The target is a peroxiredoxin from Micrococcales.

Target sequence: MTAPDVGDLAPDFTLTAHDGSRWSLSAQTGPVIVYFYPAAFTPGCTTEACEFRDSFGPLRAAGWTVVGVSPDAPERNAEFVADQHLDFALLSDEDHAVHEAYATWGERVRNGETTVGPIRSTFAIDADGRIVLAWRAVDPVGQVARLVEALAA

Starting binder sequence: SEERRERKKMLNYMINVLFDNEEFYEKEERELRESPEAGTPAAQERIRMIQGALRRIRERIAELFRMLAQ

Folding the sequences together gives this model.
Amino acid sequence: MTAPDVGDLAPDFTLTAHDGSRWSLSAQTGPVIVYFYPAAFTPGCTTEACEFRDSFGPLRAAGWTVVGVSPDAPERNAEFVADQHLDFALLSDEDHAVHEAYATWGERVRNGETTVGPIRSTFAIDADGRIVLAWRAVDPVGQVARLVEALAA
Amino acid sequence: SEERRERKKMLNYMINVLFDNEEFYEKEERELRESPEAGTPAAQERIRMIQGALRRIRERIAELFRMLAQ
């Protein structure tokens, strides 16, 4: 199975949100941004979450919602939501099955050293469940502004 | 063993997160040094804090790779 990309049906999933509720992609009636981030409370992930909190307004006005996905437990995500005053759900993919379905779990190489783990990625999924944007290895800084430019009409 | 595989998975995940942190701070430092504000006391204080964080991150990465080799 190839990595999900623009034009594909987004893999469905159900994960536990930070508040203990269950969140399912197939239950959503509008378009959704799903972003994958490595770990709560890191500087890149904090910047990314704050930009979604602060700069998502144009996409929200266009009907988009956003959720974040990471390997963190729901309790850790709840702490992160509270600490950063986030107004959207963070979902827990502790066994990284959803990361794997989206092909966002893989190798990273820095200075000749290799590790395996989450790859920061962002998908825009339209109301019909199709991927209309798929960014892998994305820079967290300025990302939401780039999303607004790419998606807001 | 399963315990050894799980330990290696945990170590690799921790390293992956630290790679992300390192990349983020390196970019922030570069942008501060290239900005019009680079000479200000506030920018220089932030650069010093970033350099300290990078030293700690790099030490942790080296530690974790040593643990992987065991």

All structures and binding effects here are computed, and only experiments could confirm them.

## Step 1: Asn21

What comes of changing asparagine 21 to tyrosine in the binder's first helix?

Prediction: The variant is a far poorer predicted binder than the starting design, our first reference. Both side chains rest against the target's Thr42 and Pro43, but the binder's Tyr13 now leaves target Pro38, Pro71 and Pro118 for Ala39 and Asp72. The bulky ring may be nudging the helix out of place.

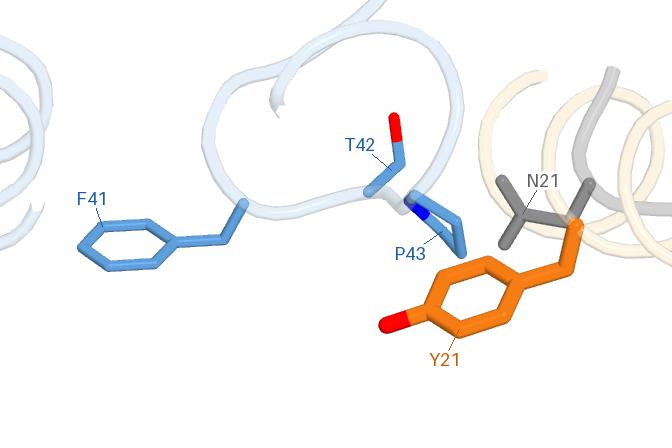
Asparagine 21 (old side chain, gray) to tyrosine (new, orange), with target Phe41, Thr42 and Pro43 (blue). Throughout, dashed lines are the polar contacts of just the one model drawn; the text follows the consensus of the predictions, so the two can differ.

## Step 2: Phe24

How does the binder fare with phenylalanine 24 to methionine?

Prediction: It underperforms badly in silico. Phenylalanine covers the target's Pro43, Gly44 and Thr47, whereas methionine misses Thr47. A flexible chain probably covers this patch less well than a flat ring.

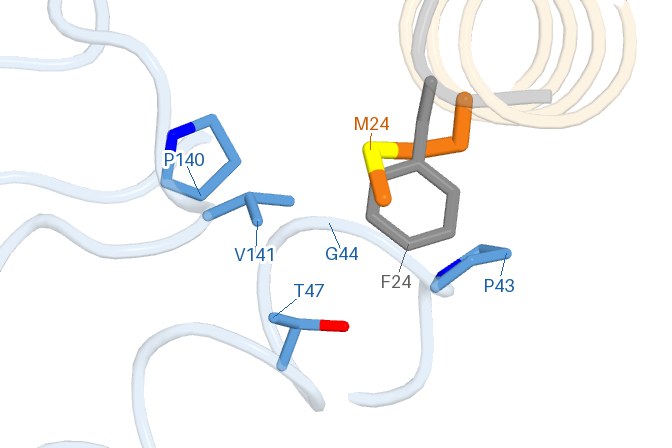
Phenylalanine 24 to methionine, with target Pro43, Gly44, Thr47, Pro140 and Val141.

## Step 3: Glu26

What happens with glutamate 26 to lysine?

Prediction: This swap is expected to hurt greatly. Glutamate forms a salt bridge with the target's Arg110, which a positive lysine would plausibly repel. The variant's placement is too uncertain to describe its contacts.

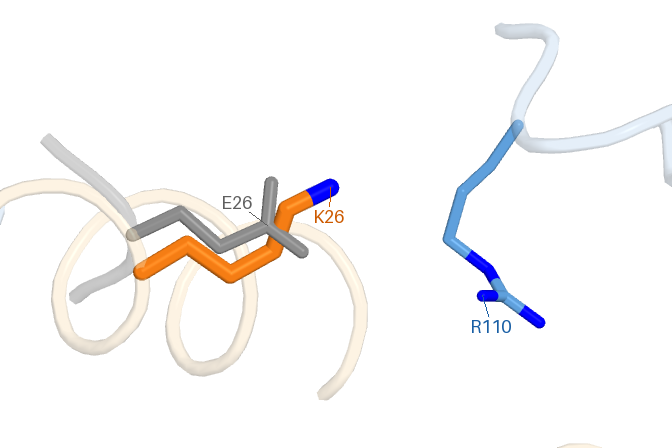
Glutamate 26 to lysine, with target Arg110.

## Step 4: Glu22

What is the effect of glutamate 22 to asparagine?

Prediction: The design is predicted to bind much worse. Glu22 lies against the target's Arg110 and pairs with its charge, which neutral asparagine cannot do. That is a likely cause, though no reliable bound arrangement emerges.

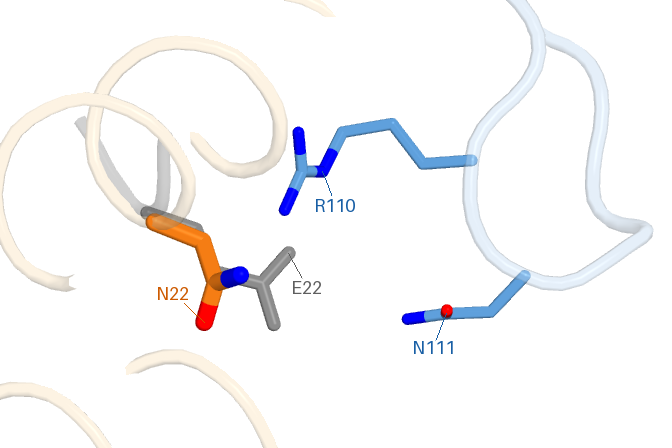
Glutamate 22 to asparagine, laid onto the earlier design's pose, with target Arg110 and Asn111.

## Step 5: Phe24

Where does phenylalanine 24 to tryptophan lead?

Prediction: It underperforms the reference in silico. Tryptophan keeps the target's Pro43, Gly44 and Thr47 and adds Val141, but the binder's Tyr13 loses target Pro38 and Pro118. Fitting the larger ring may cost contacts farther along the helix.

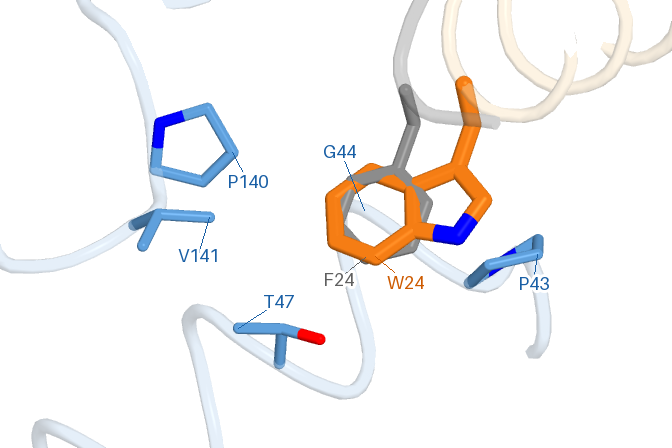
Phenylalanine 24 to tryptophan, with target Pro43, Gly44, Thr47, Pro140 and Val141.

## Step 6: Tyr25

What does tyrosine 25 to glutamine do?

Prediction: The swap is predicted to be harmful. Tyrosine leans on the target's Pro43, while glutamine finds no lasting partner. Aromatic faces sit well against proline rings, which may explain the difference.

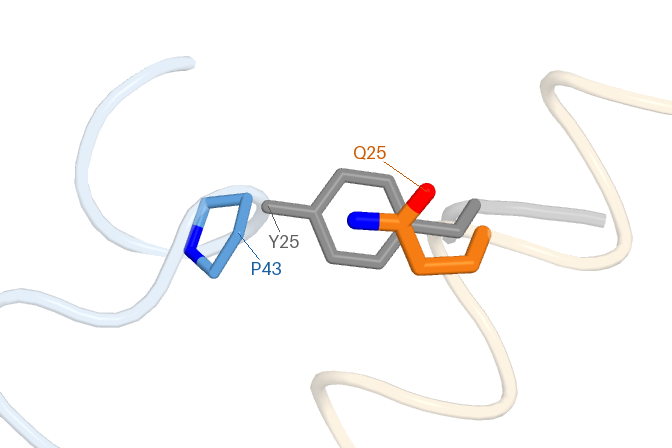
Tyrosine 25 to glutamine, with target Pro43.

## Step 7: Tyr13

How does tyrosine 13 to asparagine compare?

Prediction: It makes a much poorer predicted binder. Tyrosine hydrogen-bonds to the backbone of target Pro38 and nestles against Pro71 and Pro118. Asparagine, apparently too short, holds none of these, and the binder's Asp20 also loses its salt bridge to target Arg108.

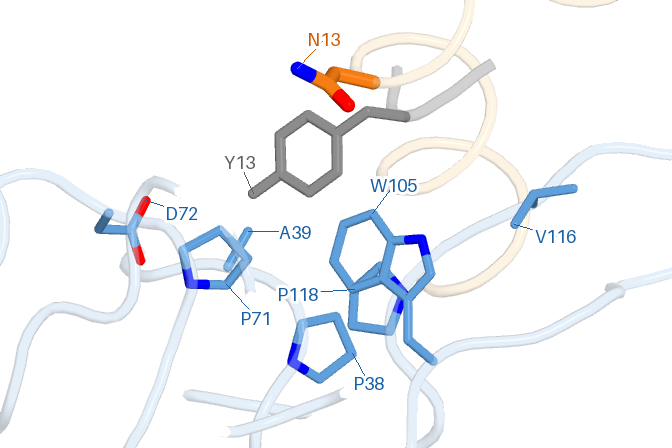
Tyrosine 13 to asparagine, with target Pro38, Ala39, Pro71, Asp72, Trp105, Val116 and Pro118.

## Step 8: Glu23

What follows from glutamate 23 to aspartate?

Prediction: This variant outperforms in silico and becomes the reference. Glutamate pairs with the target's Arg108 alone, while aspartate forms salt bridges with both Arg108 and Arg110. The shorter chain seems to place the same charge where the arginines can share it. The binder's Asn16 also gains a hydrogen bond to target Thr115.

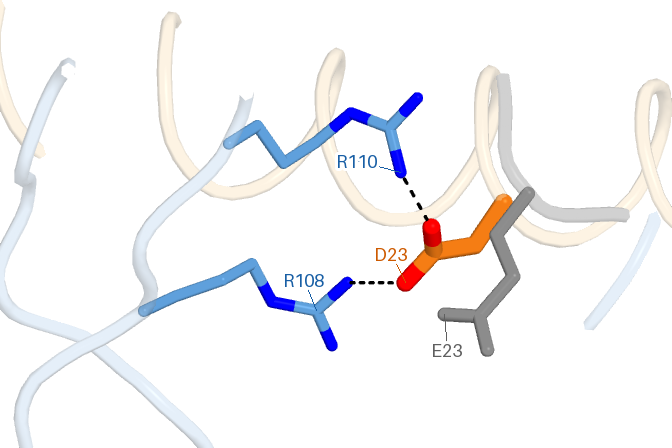
Glutamate 23 to aspartate, with target Arg108 and Arg110.

## Step 9: Phe24

With Asp23 in the binder, what does phenylalanine 24 to tyrosine bring?

Prediction: It is predicted to be very harmful. In this reference, Phe24 also reaches the target's Pro140. Tyrosine loses that contact and trades packing against Thr47 for a hydrogen bond, suggesting that a hydroxyl fits poorly here.

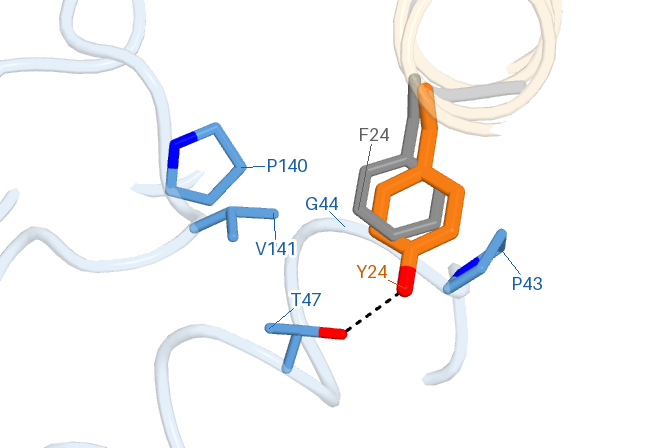
Phenylalanine 24 to tyrosine, with target Pro43, Gly44, Thr47, Pro140 and Val141.

## Step 10: Phe24

And phenylalanine 24 to leucine?

Prediction: Leucine is expected to hurt severely. It keeps the target's Pro140 but gives up Pro43, Gly44 and Thr47. Being hydrophobic is evidently not enough without the ring's reach and shape.

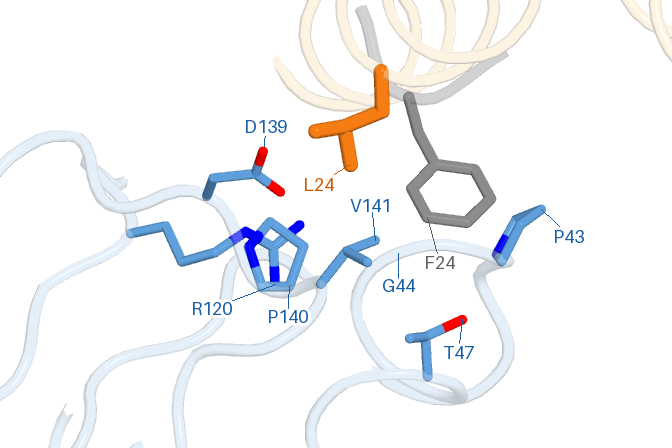
Phenylalanine 24 to leucine, with target Pro43, Gly44, Thr47, Arg120, Asp139, Pro140 and Val141.

## Step 11: Tyr13

What results from tyrosine 13 to arginine?

Prediction: The variant is predicted to bind far worse. Arginine still touches the target's Pro71 and gains a salt bridge with Asp72, but loses Pro118 and the hydrogen bond to Pro38. An ion pair seems a poor substitute for a ring among these prolines.

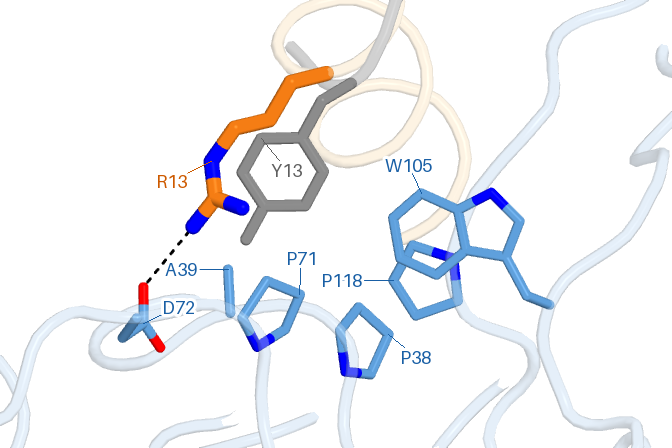
Tyrosine 13 to arginine, with target Pro38, Ala39, Pro71, Asp72, Trp105 and Pro118.

## Step 12: Asp20

How does aspartate 20 to glutamate turn out?

Prediction: It underperforms by a wide margin in silico. Aspartate sits against the target's Pro38 and forms salt bridges with Arg108 and Arg120. Glutamate keeps the charge, so its extra length may be the trouble, but no dependable model of the complex shows how.

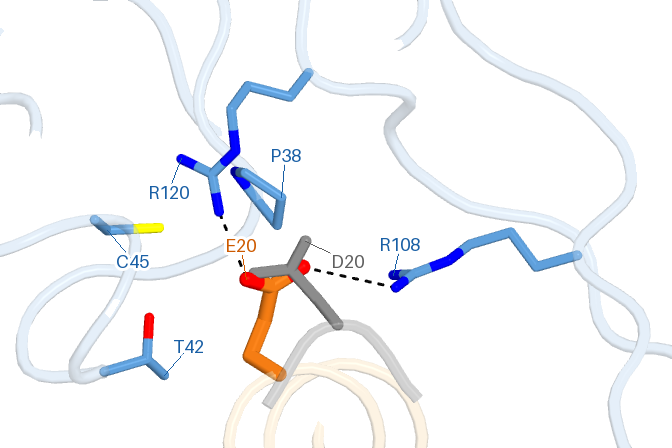
Aspartate 20 to glutamate, with target Pro38, Thr42, Cys45, Arg108 and Arg120.

## Step 13: Glu26

What about glutamate 26 to proline?

Prediction: This is expected to hurt a great deal. The salt bridge to target Arg110 disappears, and proline makes no stable contact. It may also distort the helix, although the missing negative charge is what it shares with lysine.

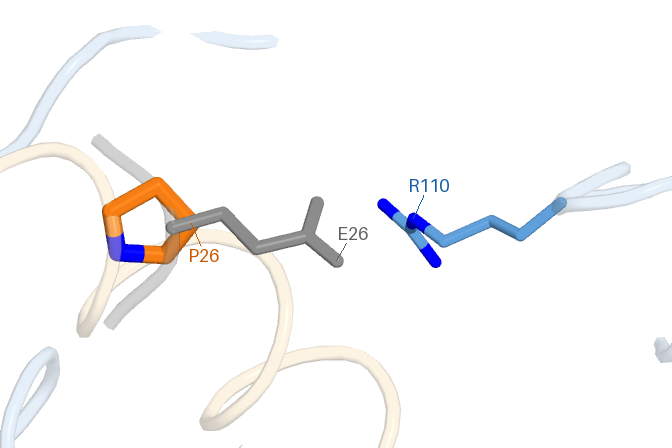
Glutamate 26 to proline, with target Arg110.

## Step 14: Asn21

How does the design respond to asparagine 21 to histidine?

Prediction: It becomes a far poorer predicted binder. Histidine retains the target's Thr42 and Pro43, yet the binder's Tyr13 slips from target Pro38 and Pro71. As with tyrosine, a ring may crowd this spot, though that shift in Tyr13 also accompanies unrelated swaps.

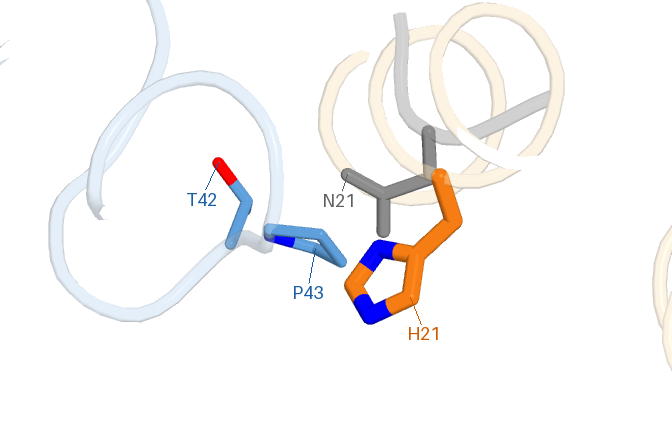
Asparagine 21 to histidine, with target Thr42 and Pro43.

## Step 15: Glu22

What changes with glutamate 22 to serine?

Prediction: The swap is predicted to be strongly harmful. Serine only grazes the target's Arg110, probably lacking both the length to lie along it and the charge to hold it.

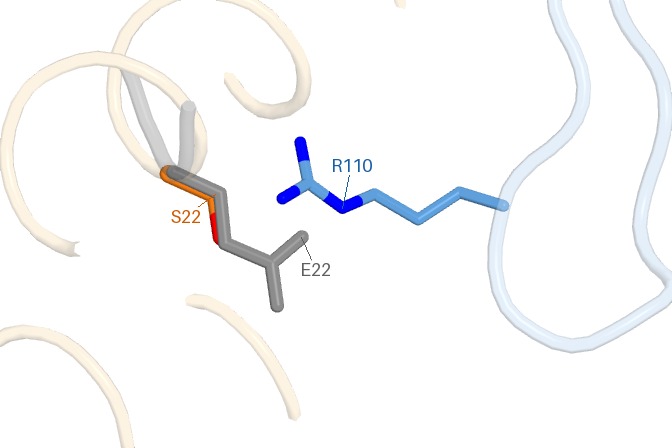
Glutamate 22 to serine, with target Arg110.

## Step 16: Glu22

What does glutamate 22 to asparagine do now that the binder carries Asp23?

Prediction: It again underperforms heavily in silico. Asparagine merely brushes the target's Arg110 and Asn111, and the salt bridge is gone. Adding Asp23 as a partner for Arg110 apparently does not make Glu22 dispensable.

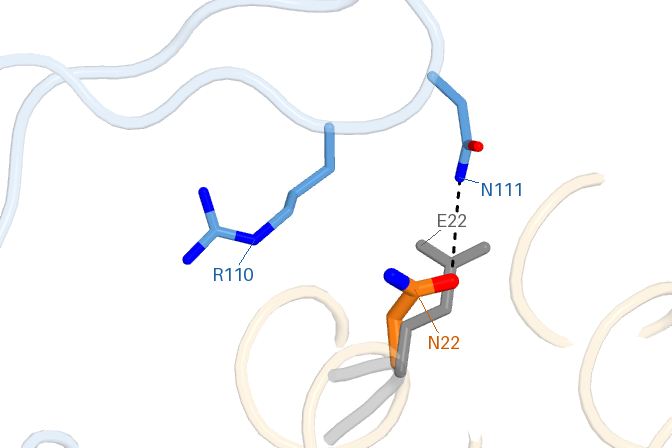
Glutamate 22 to asparagine, with target Arg110 and Asn111.

## Step 17: Asn21

What is the result of asparagine 21 to serine?

Prediction: Serine is predicted to be helpful, and joins Asp23 in the reference. It keeps the target's Pro43 and drops Thr42, so added contacts do not explain the gain. Given the tyrosine and histidine results, a small side chain may let the helix settle more easily.

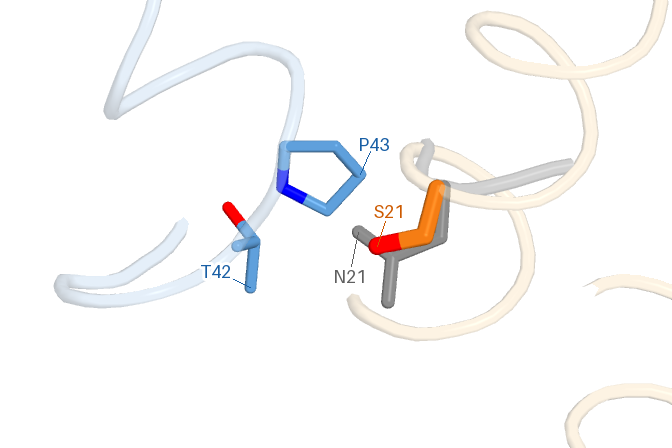
Asparagine 21 to serine, with target Thr42 and Pro43.

## Step 18: Phe24

How does phenylalanine 24 to methionine fare alongside the binder's Ser21 and Asp23?

Prediction: Once more, the variant is predicted to bind much worse. Phe24 now spans the target's Pro43, Gly44, Thr47, Pro140 and Val141. Methionine misses Thr47 and Val141, again suggesting incomplete coverage of the patch.

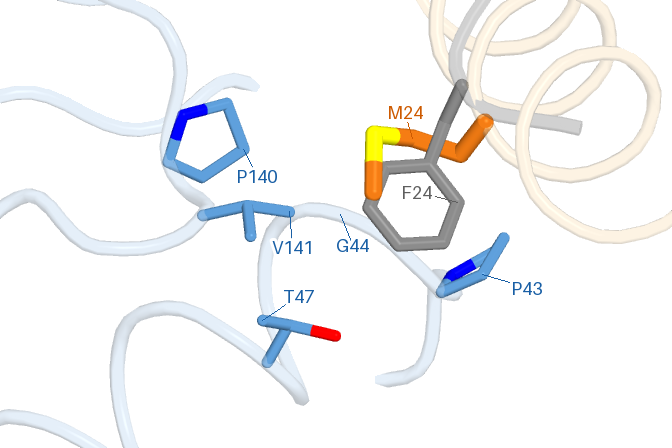
Phenylalanine 24 to methionine, with target Pro43, Gly44, Thr47, Pro140 and Val141.

## Step 19: Asn16

What happens with asparagine 16 to alanine?

Prediction: The variant is a better predicted binder and becomes the reference. Alanine stays against the target's Gly117 but gives up a hydrogen bond to Thr115. The binder's Asn12 now bonds to that threonine, and its Tyr13 gains target Trp105, although its Asp20 loses target Arg108. A small, helix-favoring residue may fit more snugly against this strand.

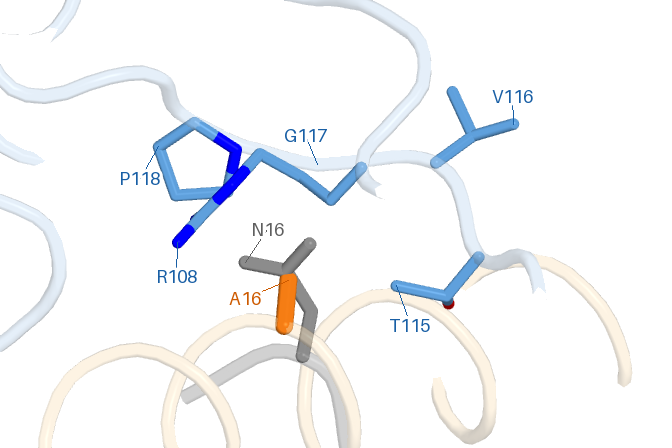
Asparagine 16 to alanine, with target Arg108, Thr115, Val116, Gly117 and Pro118.

## The resulting design

The best design combines glutamate 23 to aspartate, asparagine 21 to serine and asparagine 16 to alanine. It is predicted to bind far better than the start, and its interface is modelled with confidence.

Final sequence: SEERRERKKMLNYMIAVLFDSEDFYEKEERELRESPEAGTPAAQERIRMIQGALRRIRERIAELFRMLAQ

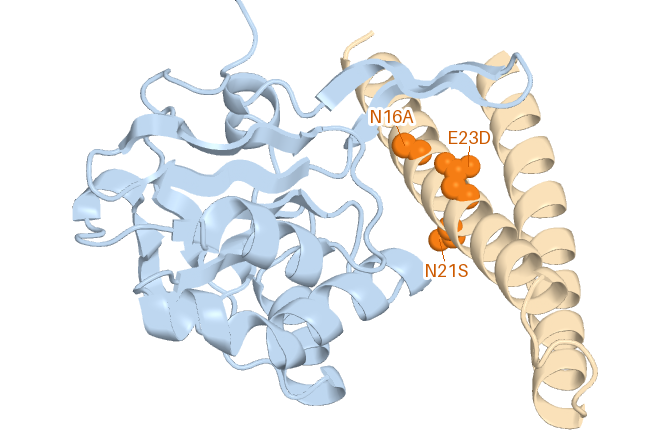
The final complex, target pale blue and binder pale orange, with side chains that differ from the start as orange spheres.

## What this target wants

The predictions favor aromatic rings against the target's prolines: binder Tyr13 among Pro38, Pro71 and Pro118, Tyr25 on Pro43, and Phe24 across the patch from Pro43 to Val141. At position 24, every alternative tried does worse, including other aromatics.

They also favor acids facing the target's arginines, with binder Asp20 at Arg120, Asp23 at Arg108 and Arg110, and Glu22 and Glu26 at Arg110. Length matters, since aspartate is preferred to glutamate at both 20 and 23. Small residues suit binder positions 16 and 21. The binder's Asn12, Ile15, Val17, Phe19, Lys27 and Phe65 also touch the target, but remain untested.

The modelled results argue against rings at binder position 21, removing the negative charge at 22 or 26, and trading aromatic packing for a new polar contact at 13 or 24.